Nanobody substitutions against the RGS12 PID domain

The target is the PID domain of human regulator of G-protein signaling 12 (RGS12). The site is a surface of strands and neighbouring loops that mixes nonpolar and charged side chains.

Target sequence: VAMIVGYLGSIELPSTSSNLESDSLQAIRGCMRRLRAEQKIHSLVTMKIMHDCVQLSTDKAGVVAEYPAEKLAFSAVCPDDRRFFGLVTMQTNDDGSLAQEEEGALRTSCHVF

Starting nanobody: QLQLQESGPGLVKPSETLSLTCTVSGGSVNSRDYFWGWIRQPPGKGLEWIGHIFHGGRTDYNPSLENRVTISVDTSKNQFSLKLSSVTAADTAVYYCARKDRLYFRENGFDYRGQGTLVTVSS

Structure prediction before any mutation:
């Protein structure tokens, strides 16, 4: 199923143990508030939900992002404002440095819509 | 540290095929975390997205060019390439190879690019 959504922005989260739902939900809330305080404007994208990933695309640039299911740690509607929702993904460094975090977890990012 | 370096002929005759290679250092073209692509900037104009390739050979091309574009990967050499067929003077541009982060949306369409190489289409 494909839908048009507004992409507000993404913020790289501090290294943390983010297996707790409350930590991820607080991250979505905080990221939404920060992006709005920075006066970010939604960019319209087509979001396609597939069995193995969530894909974002535009007419001008094709696929601009994908969130594979195995990298998607958490998703929720923002509790402070139900017009927004967030996805929390896990990232890896590709500069060759060890991104050894607490519990060996990779760095994470919050993407707000 | 990631480096992208374009290589190929700087002069191509009309109706022939423009062929460029991007050599990747400090990363892997076979990564599932990135798309590898090409953009160009004709003289006096803005950047134009050409297309990209992802792990497993999956490609996505600018519809205005898709009939003439092929992007491919050579994992043994850690390179990816562009072939643009049937060129005309309108294809004269600075061509850049580029990397897109799979997880992180960028309005400009890439998070890293090479220095660029001028390709002139002329008799």
């Amino acid at each position: 199923v494909a839908m048009i959504v507004g992409y507000l922005g993404s913020i790289e989260l501090p290294s943390t143990s983010s297996n707790l739902e409350s930590d991820s939900l607080q991250a979505i809330r905080g990221c939404m508030r920060r992006l709005r305080a920075e006066q970010k404007i939604h960019s319209l994208v087509t979001m396609k939900i597939m069995h193995d990933c969530v894909q974002l695309s535009t007419d001008k640039a094709g696929v601009v992002a994908e969130y594979p299911a195995e990298k998607l740690a958490f998703s929720a509607v923002c509790p402070d404002d139900r017009r927004f929702f967030g996805l929390v993904t896990m990232q890896t460094n590709d500069d060759g440095s060890l991104a050894q975090e607490e519990e060996g977890a990779l760095r994470t990012s919050c993407h707000v819509f | 540290q990631l480096q992208l370096q374009e290589s190929g002929p700087g002069l191509v005759k009309p109706s022939e095929t423009l062929s460029l290679t991007c050599t990747v250092s400090g990363g892997s073209v076979n990564s599932r975390d990135y798309f590898w692509g090409w953009i160009r900037q004709p003289p006096g104009k803005g950047l134009e997205w050409i297309g990209h390739i992802f792990h497993g050979g999956r490609t996505d091309y600018n519809p205005s060019l898709e009939n003439r574009v092929t992007i491919s990967v050579d994992t043994s050499k850690n390179q990816f390439s562009l072939k643009l067929s049937s060129v005309t003077a309108a294809d004269t541009a600075v061509y850049y190879c580029a990397r897109k982060d799979r997880l992180y949306f960028r309005e400009n369409g890439f998070d890293y690019r090479g220095q660029g190489t001028l390709v002139t289409v002329s008799s």

Every structure here is a prediction, and every effect comes from comparing computed interfaces rather than from measurement. Residues are numbered sequentially along each chain, not by an antibody scheme. Each step alters the current lead, the best design so far, and residues belong to the nanobody unless marked as the target's.

1. Q: In CDR2, D60 hydrogen-bonds to the backbone of target V63. In CDR3, R102 pairs backbones and forms a salt bridge with target E66 while resting on target P68, and E107 hydrogen-bonds to target S43. What do D60N, R102V and E107D do together?
A: Predicted binding is greatly reduced, and the starting design remains the lead. No reliable binding arrangement emerges. Valine cannot form the salt bridge, a plausible cause, but this step does not separate the three substitutions.

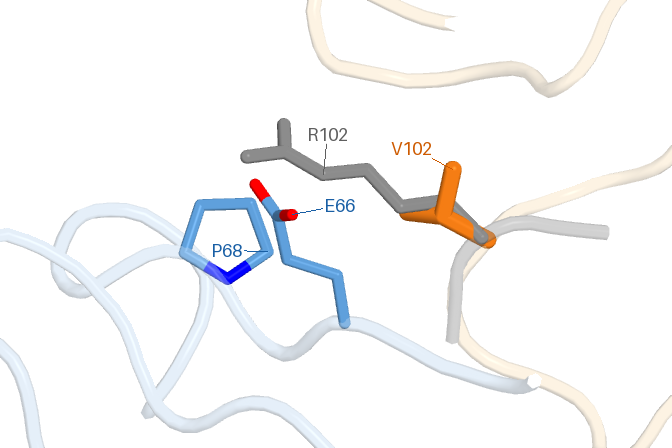
R102V beside target E66 and P68, with the old side chain gray, the new one orange and target residues blue. Dashes in these pictures mark polar contacts in a single prediction; the description keeps to bonds found in a majority of the models.

2. Q: F35 in CDR1 lies against target V63 and E66, and L103 in CDR3 against target Y67 and K71. How does F35W with L103S fare?
A: The pair is predicted to diminish binding sharply and is dropped. The nanobody cannot be placed with confidence. Tryptophan may crowd its neighbours, or serine may be too small and polar to cover the target's tyrosine.

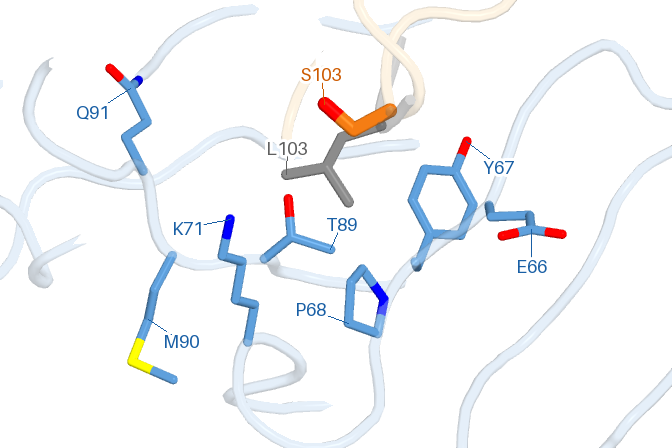
L103S with target Y67, P68, K71 and T89.

3. Q: In CDR3, K100 hydrogen-bonds to the backbone of target A61 and V63, while F105 sits among target Y7, S43, V45 and V64. What follows from K100I and F105L?
A: Predicted binding is much reduced, so neither is kept. The modelled complex is too uncertain to read. Isoleucine has no side-chain hydrogen-bond donor and leucine offers less surface than phenylalanine, and either could matter.

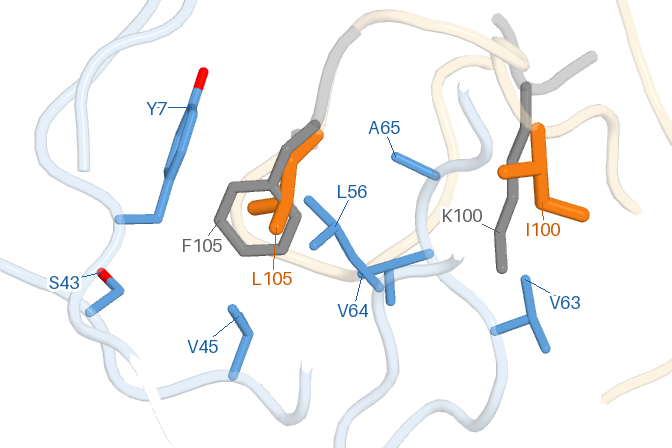
F105L and K100I with target Y7, V45, V63 and V64.

4. Q: E107 reaches target S43 with a hydrogen bond. What happens when E107D is made alone?
A: Predicted binding is essentially unchanged, and the lead stays. The shorter aspartate makes no lasting contact. Elsewhere, D33 settles against target T92 and F105 against target T58, while framework W49 leaves target K60. The bond to the serine seems dispensable, which directs suspicion in step 1 toward D60N or R102V.

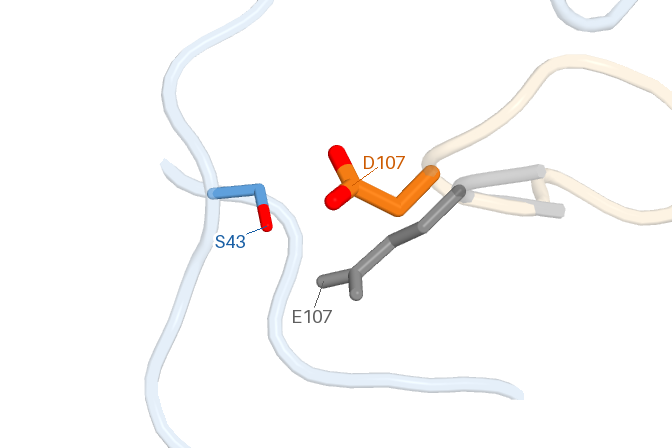
E107D beside target S43.

5. Q: R102 engages target E66 and P68, and F105 covers the patch around target Y7 and V45. What is the effect of R102Y with F105S?
A: These substitutions are predicted to diminish binding severely and are discarded. No dependable placement is found. Losing the positive charge, the nonpolar ring at 105, or both is the likely reason.

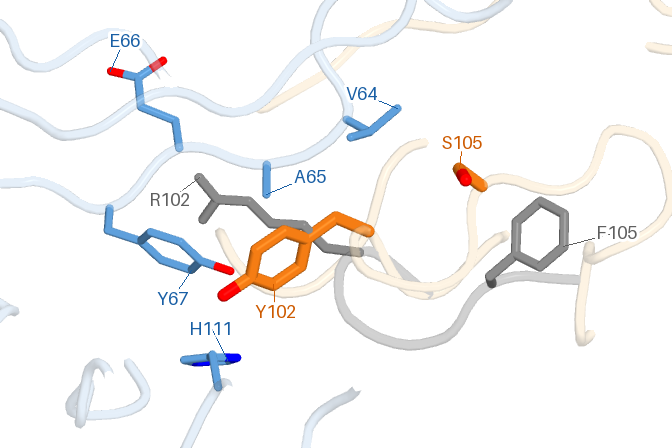
R102Y and F105S near target V64, E66 and Y67, with the old binder laid onto the new pose.

6. Q: Y104 in CDR3 leans on target S10. What does Y104K do?
A: Predicted binding is improved, and this design becomes the current lead. K104 only grazes target V64 and A65, but R106 gains a backbone-to-backbone hydrogen bond with target V64. L103 loses contact with target K71, and F105 with target S43. The benefit may come from the loop settling differently along the strand, since the lysine itself touches so little.

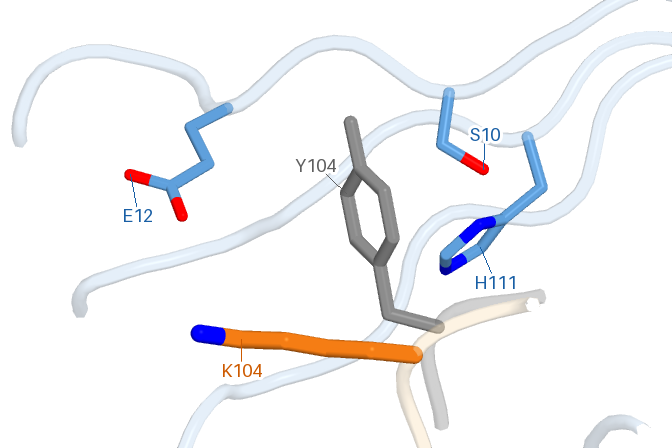
Y104K with target S10, E12 and H111.

7. Q: R102 holds its salt bridge to target E66, K104 brushes target V64 and A65, and E107 skims target A61 and V64. How do R102D, K104Y and E107W perform?
A: Predicted binding is greatly reduced, and all three are left behind. There is no trustworthy model of the new contacts. Aspartate could repel target E66, tyrosine reverses the previous step, and tryptophan adds bulk that may not fit.

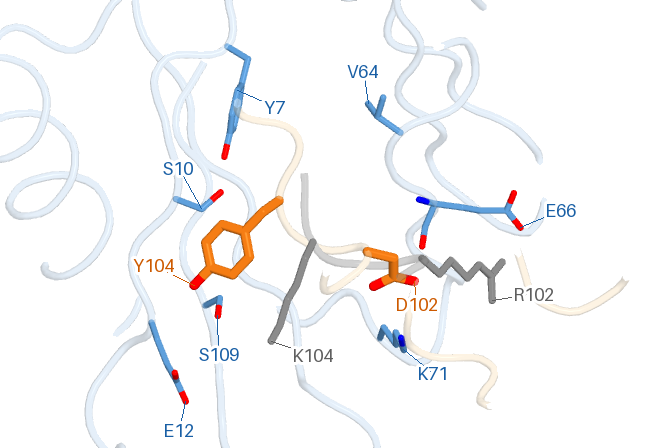
R102D and K104Y with target S10, V64, E66 and K71.

8. Q: F54 in CDR2 has no consistent target contact, and L103 now rests on target Y67 and P68. What comes of F54Y and L103M?
A: The pair is predicted to boost binding, and both are carried forward. M103 keeps leucine's partners and also reaches target K71 and T89, while Y54 still has no regular partner. The longer, flexible methionine probably fits this surface better, although it is not tested alone.

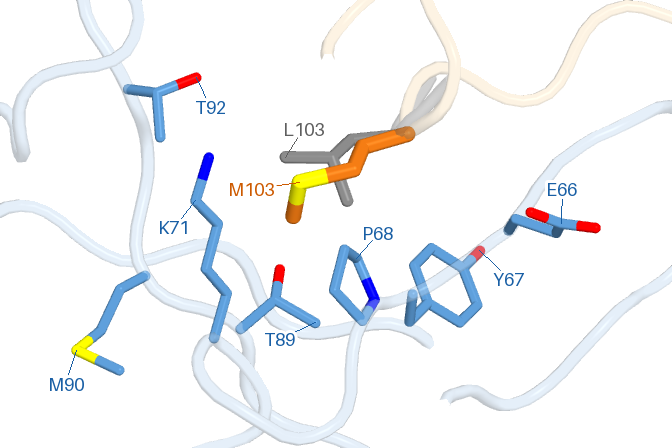
L103M among target Y67, P68, K71 and T89.

9. Q: D33 in CDR1 forms a salt bridge with target K71, M103 spans target Y67, P68, K71 and T89, and F105 meets target Y7, V45, L56, V64 and A65. What about D33Q, M103D and F105I?
A: Predicted binding is heavily reduced, leaving the lead as it is. The nanobody's position becomes uncertain. Possible causes include the missing charge pair, an acid placed against a largely nonpolar surface, and poorer filling by isoleucine.

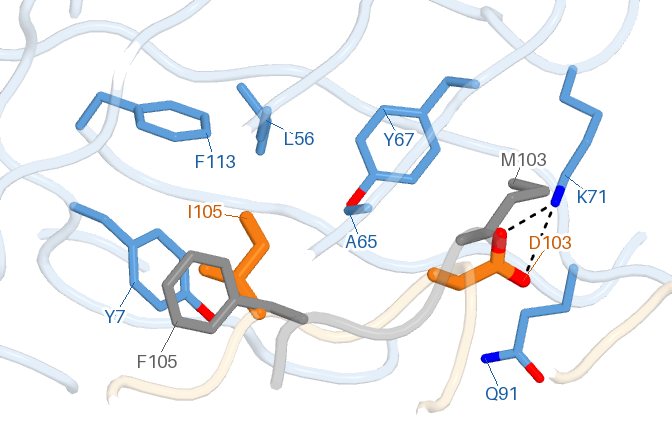
F105I and M103D with target Y7, L56, Y67 and K71.

10. Q: D60 bonds to the backbone of target V63. E107 lightly touches target S43, T58, A61 and V64, and its CDR3 neighbour N108 just reaches target A61. What do D60N, E107D and N108D bring?
A: Predicted binding is improved, and all three enter the lead. N60 rests against target V63, D107 stays peripheral, and D108 makes no persistent contact. W49 gains a hydrogen bond to the backbone of target K60. That bond may help, but no single substitution can be credited. With D60N and E107D tolerated here, R102V becomes the likeliest cause of the loss in step 1.

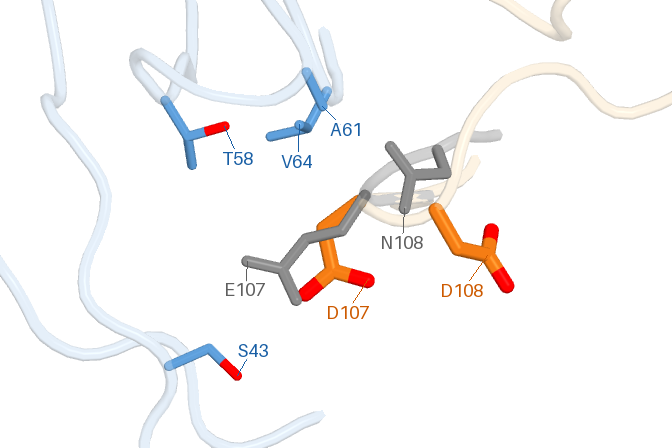
E107D and N108D with target S43, T58, A61 and V64.

11. Q: Y34 in CDR1 grazes target D94, N60 lies on target V63, and R102 engages target E66 and P68. How does the design respond to Y34H, N60Y and R102H?
A: The set is predicted to diminish binding strongly and is not kept. H34 remains marginal, while Y60 adds hydrogen bonds to target Q55 and E66. H102 retains the backbone pairing and bonds to target K71, but lacks the salt bridge. R32 gains a salt bridge to target E70, and W49 loses its hydrogen bond. The new polar contacts apparently do not make up for those lost.

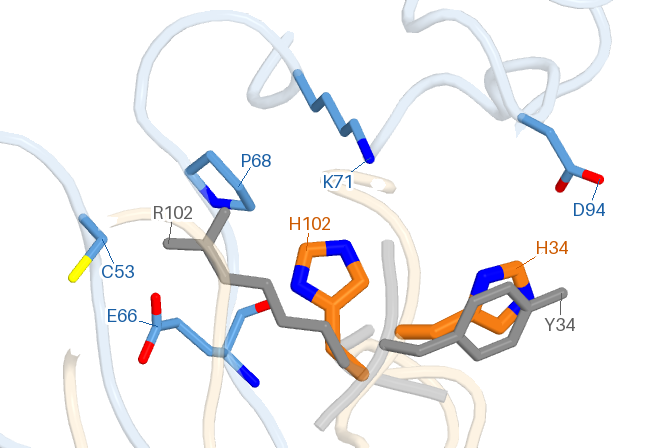
R102H and Y34H with target E66, P68, K71 and D94.

12. Q: K100 now touches target V64 and bonds to its backbone, K104 skims target V64 and A65, and F110 in CDR3 has no stable contact. What results from K100R, K104E and F110Y?
A: Predicted binding is much reduced, so the lead stands. R100 preserves lysine's contacts, E104 brushes target V64, and Y110 stays unengaged. H52 gains a bond to the backbone of target V63, but F35 shifts from target E66 to V64, and W49 loses its hydrogen bond and its contact with target G62. The contacts do not clearly explain so large a loss, though charge reversal at 104 may contribute.

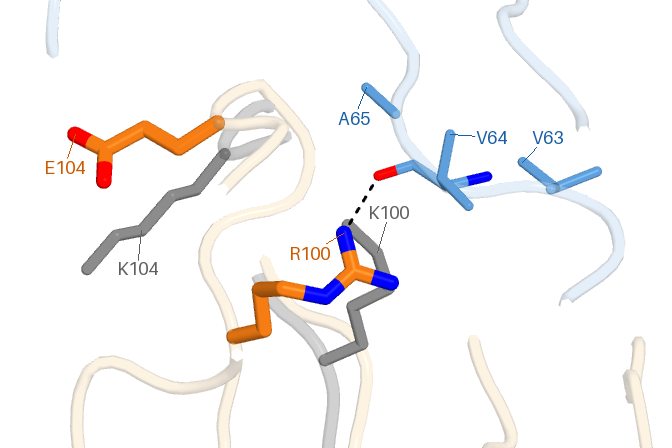
K100R and K104E beside target V63, V64 and A65.

13. Q: D33 and R102 form salt bridges with target K71 and E66, respectively. What happens with D33S and R102V?
A: They are predicted to diminish binding greatly and are set aside. S33 hydrogen-bonds to target T92 and the backbone of target N93. V102 keeps the backbone pairing and the contact with target P68. Both original salt bridges vanish, along with the W49 hydrogen bond, which probably outweighs a new bridge from R32 to target E70.

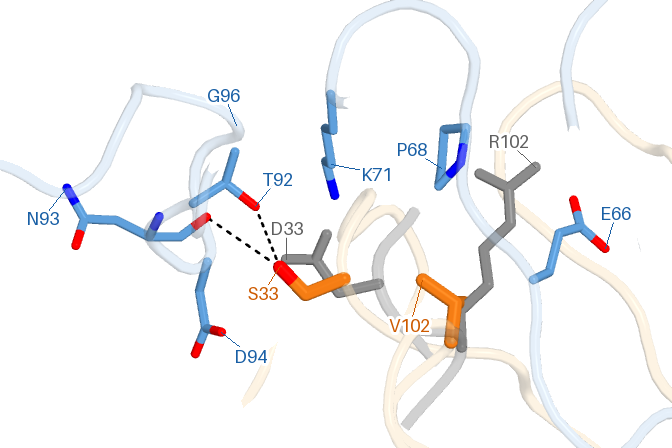
R102V and D33S with target E66, P68, K71, T92 and N93.

14. Q: D33 pairs with target K71, N60 touches target V63, and R102 contacts target E66 and P68. What is the effect of D33Q, N60M and R102K?
A: Predicted binding is sharply reduced, and the lead is retained. Q33 bonds to the backbone of target D94 instead, and M60 stays on target V63. K102 keeps the salt bridge but loses target P68. Y54 gains contacts with target Q55 and E66, while R58 loses its bridge to target E66 and W49 its hydrogen bond. A positive charge at 102 seems insufficient when the surrounding network changes.

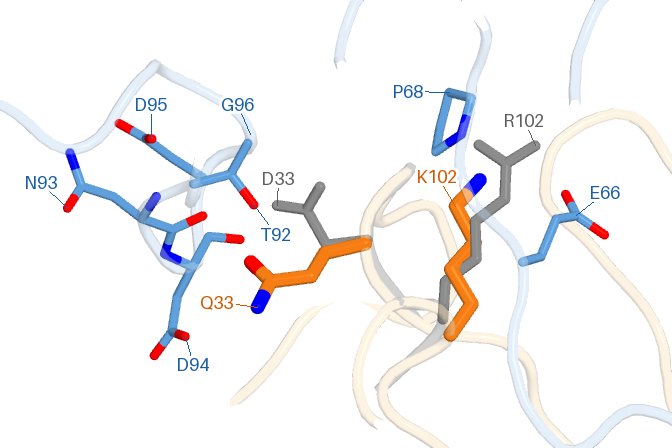
R102K and D33Q with target E66, P68 and D94.

The best design is the lead from step 10, carrying F54Y, D60N, L103M, Y104K, E107D and N108D. Its predicted binding is greatly improved over the start, and its interface is modelled with moderate confidence.

Final nanobody: QLQLQESGPGLVKPSETLSLTCTVSGGSVNSRDYFWGWIRQPPGKGLEWIGHIYHGGRTNYNPSLENRVTISVDTSKNQFSLKLSSVTAADTAVYYCARKDRMKFRDDGFDYRGQGTLVTVSS

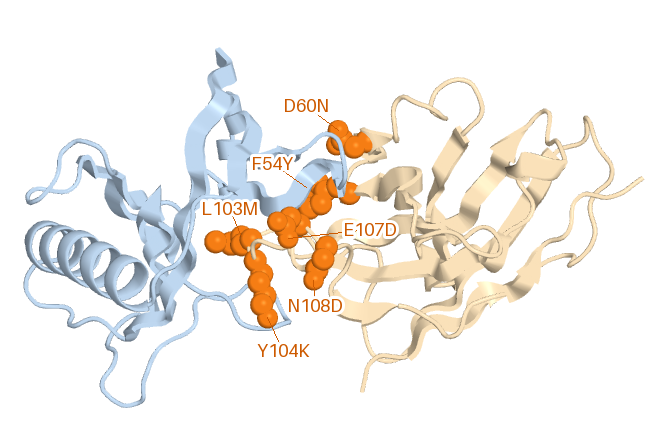
The final complex, with the target pale blue, the nanobody pale orange and side chains that differ from the start as orange spheres.

The predictions favor a CDR3 that pairs its backbone with the target strand, through R102 to target E66 and R106 to target V64, with K100 bonding to the same strand. They favor nonpolar side chains alongside: a flexible methionine at 103 against target Y67, and phenylalanine at 105 on the patch around target Y7 and V45. F35, W49, H52 and a neutral N60 cover the stretch around target V63. Complementary charges complete the interface, with D33 facing target K71, and R58 and R102 facing target E66. Lysine is preferred to tyrosine at 104, and 107 accepts either acid.

The changes to avoid are replacing R102, K100 or F105, neutralizing D33, and putting a small polar or acidic residue at 103. Each accompanies a large predicted loss, although always in combination with other substitutions, so the individual costs remain inferences.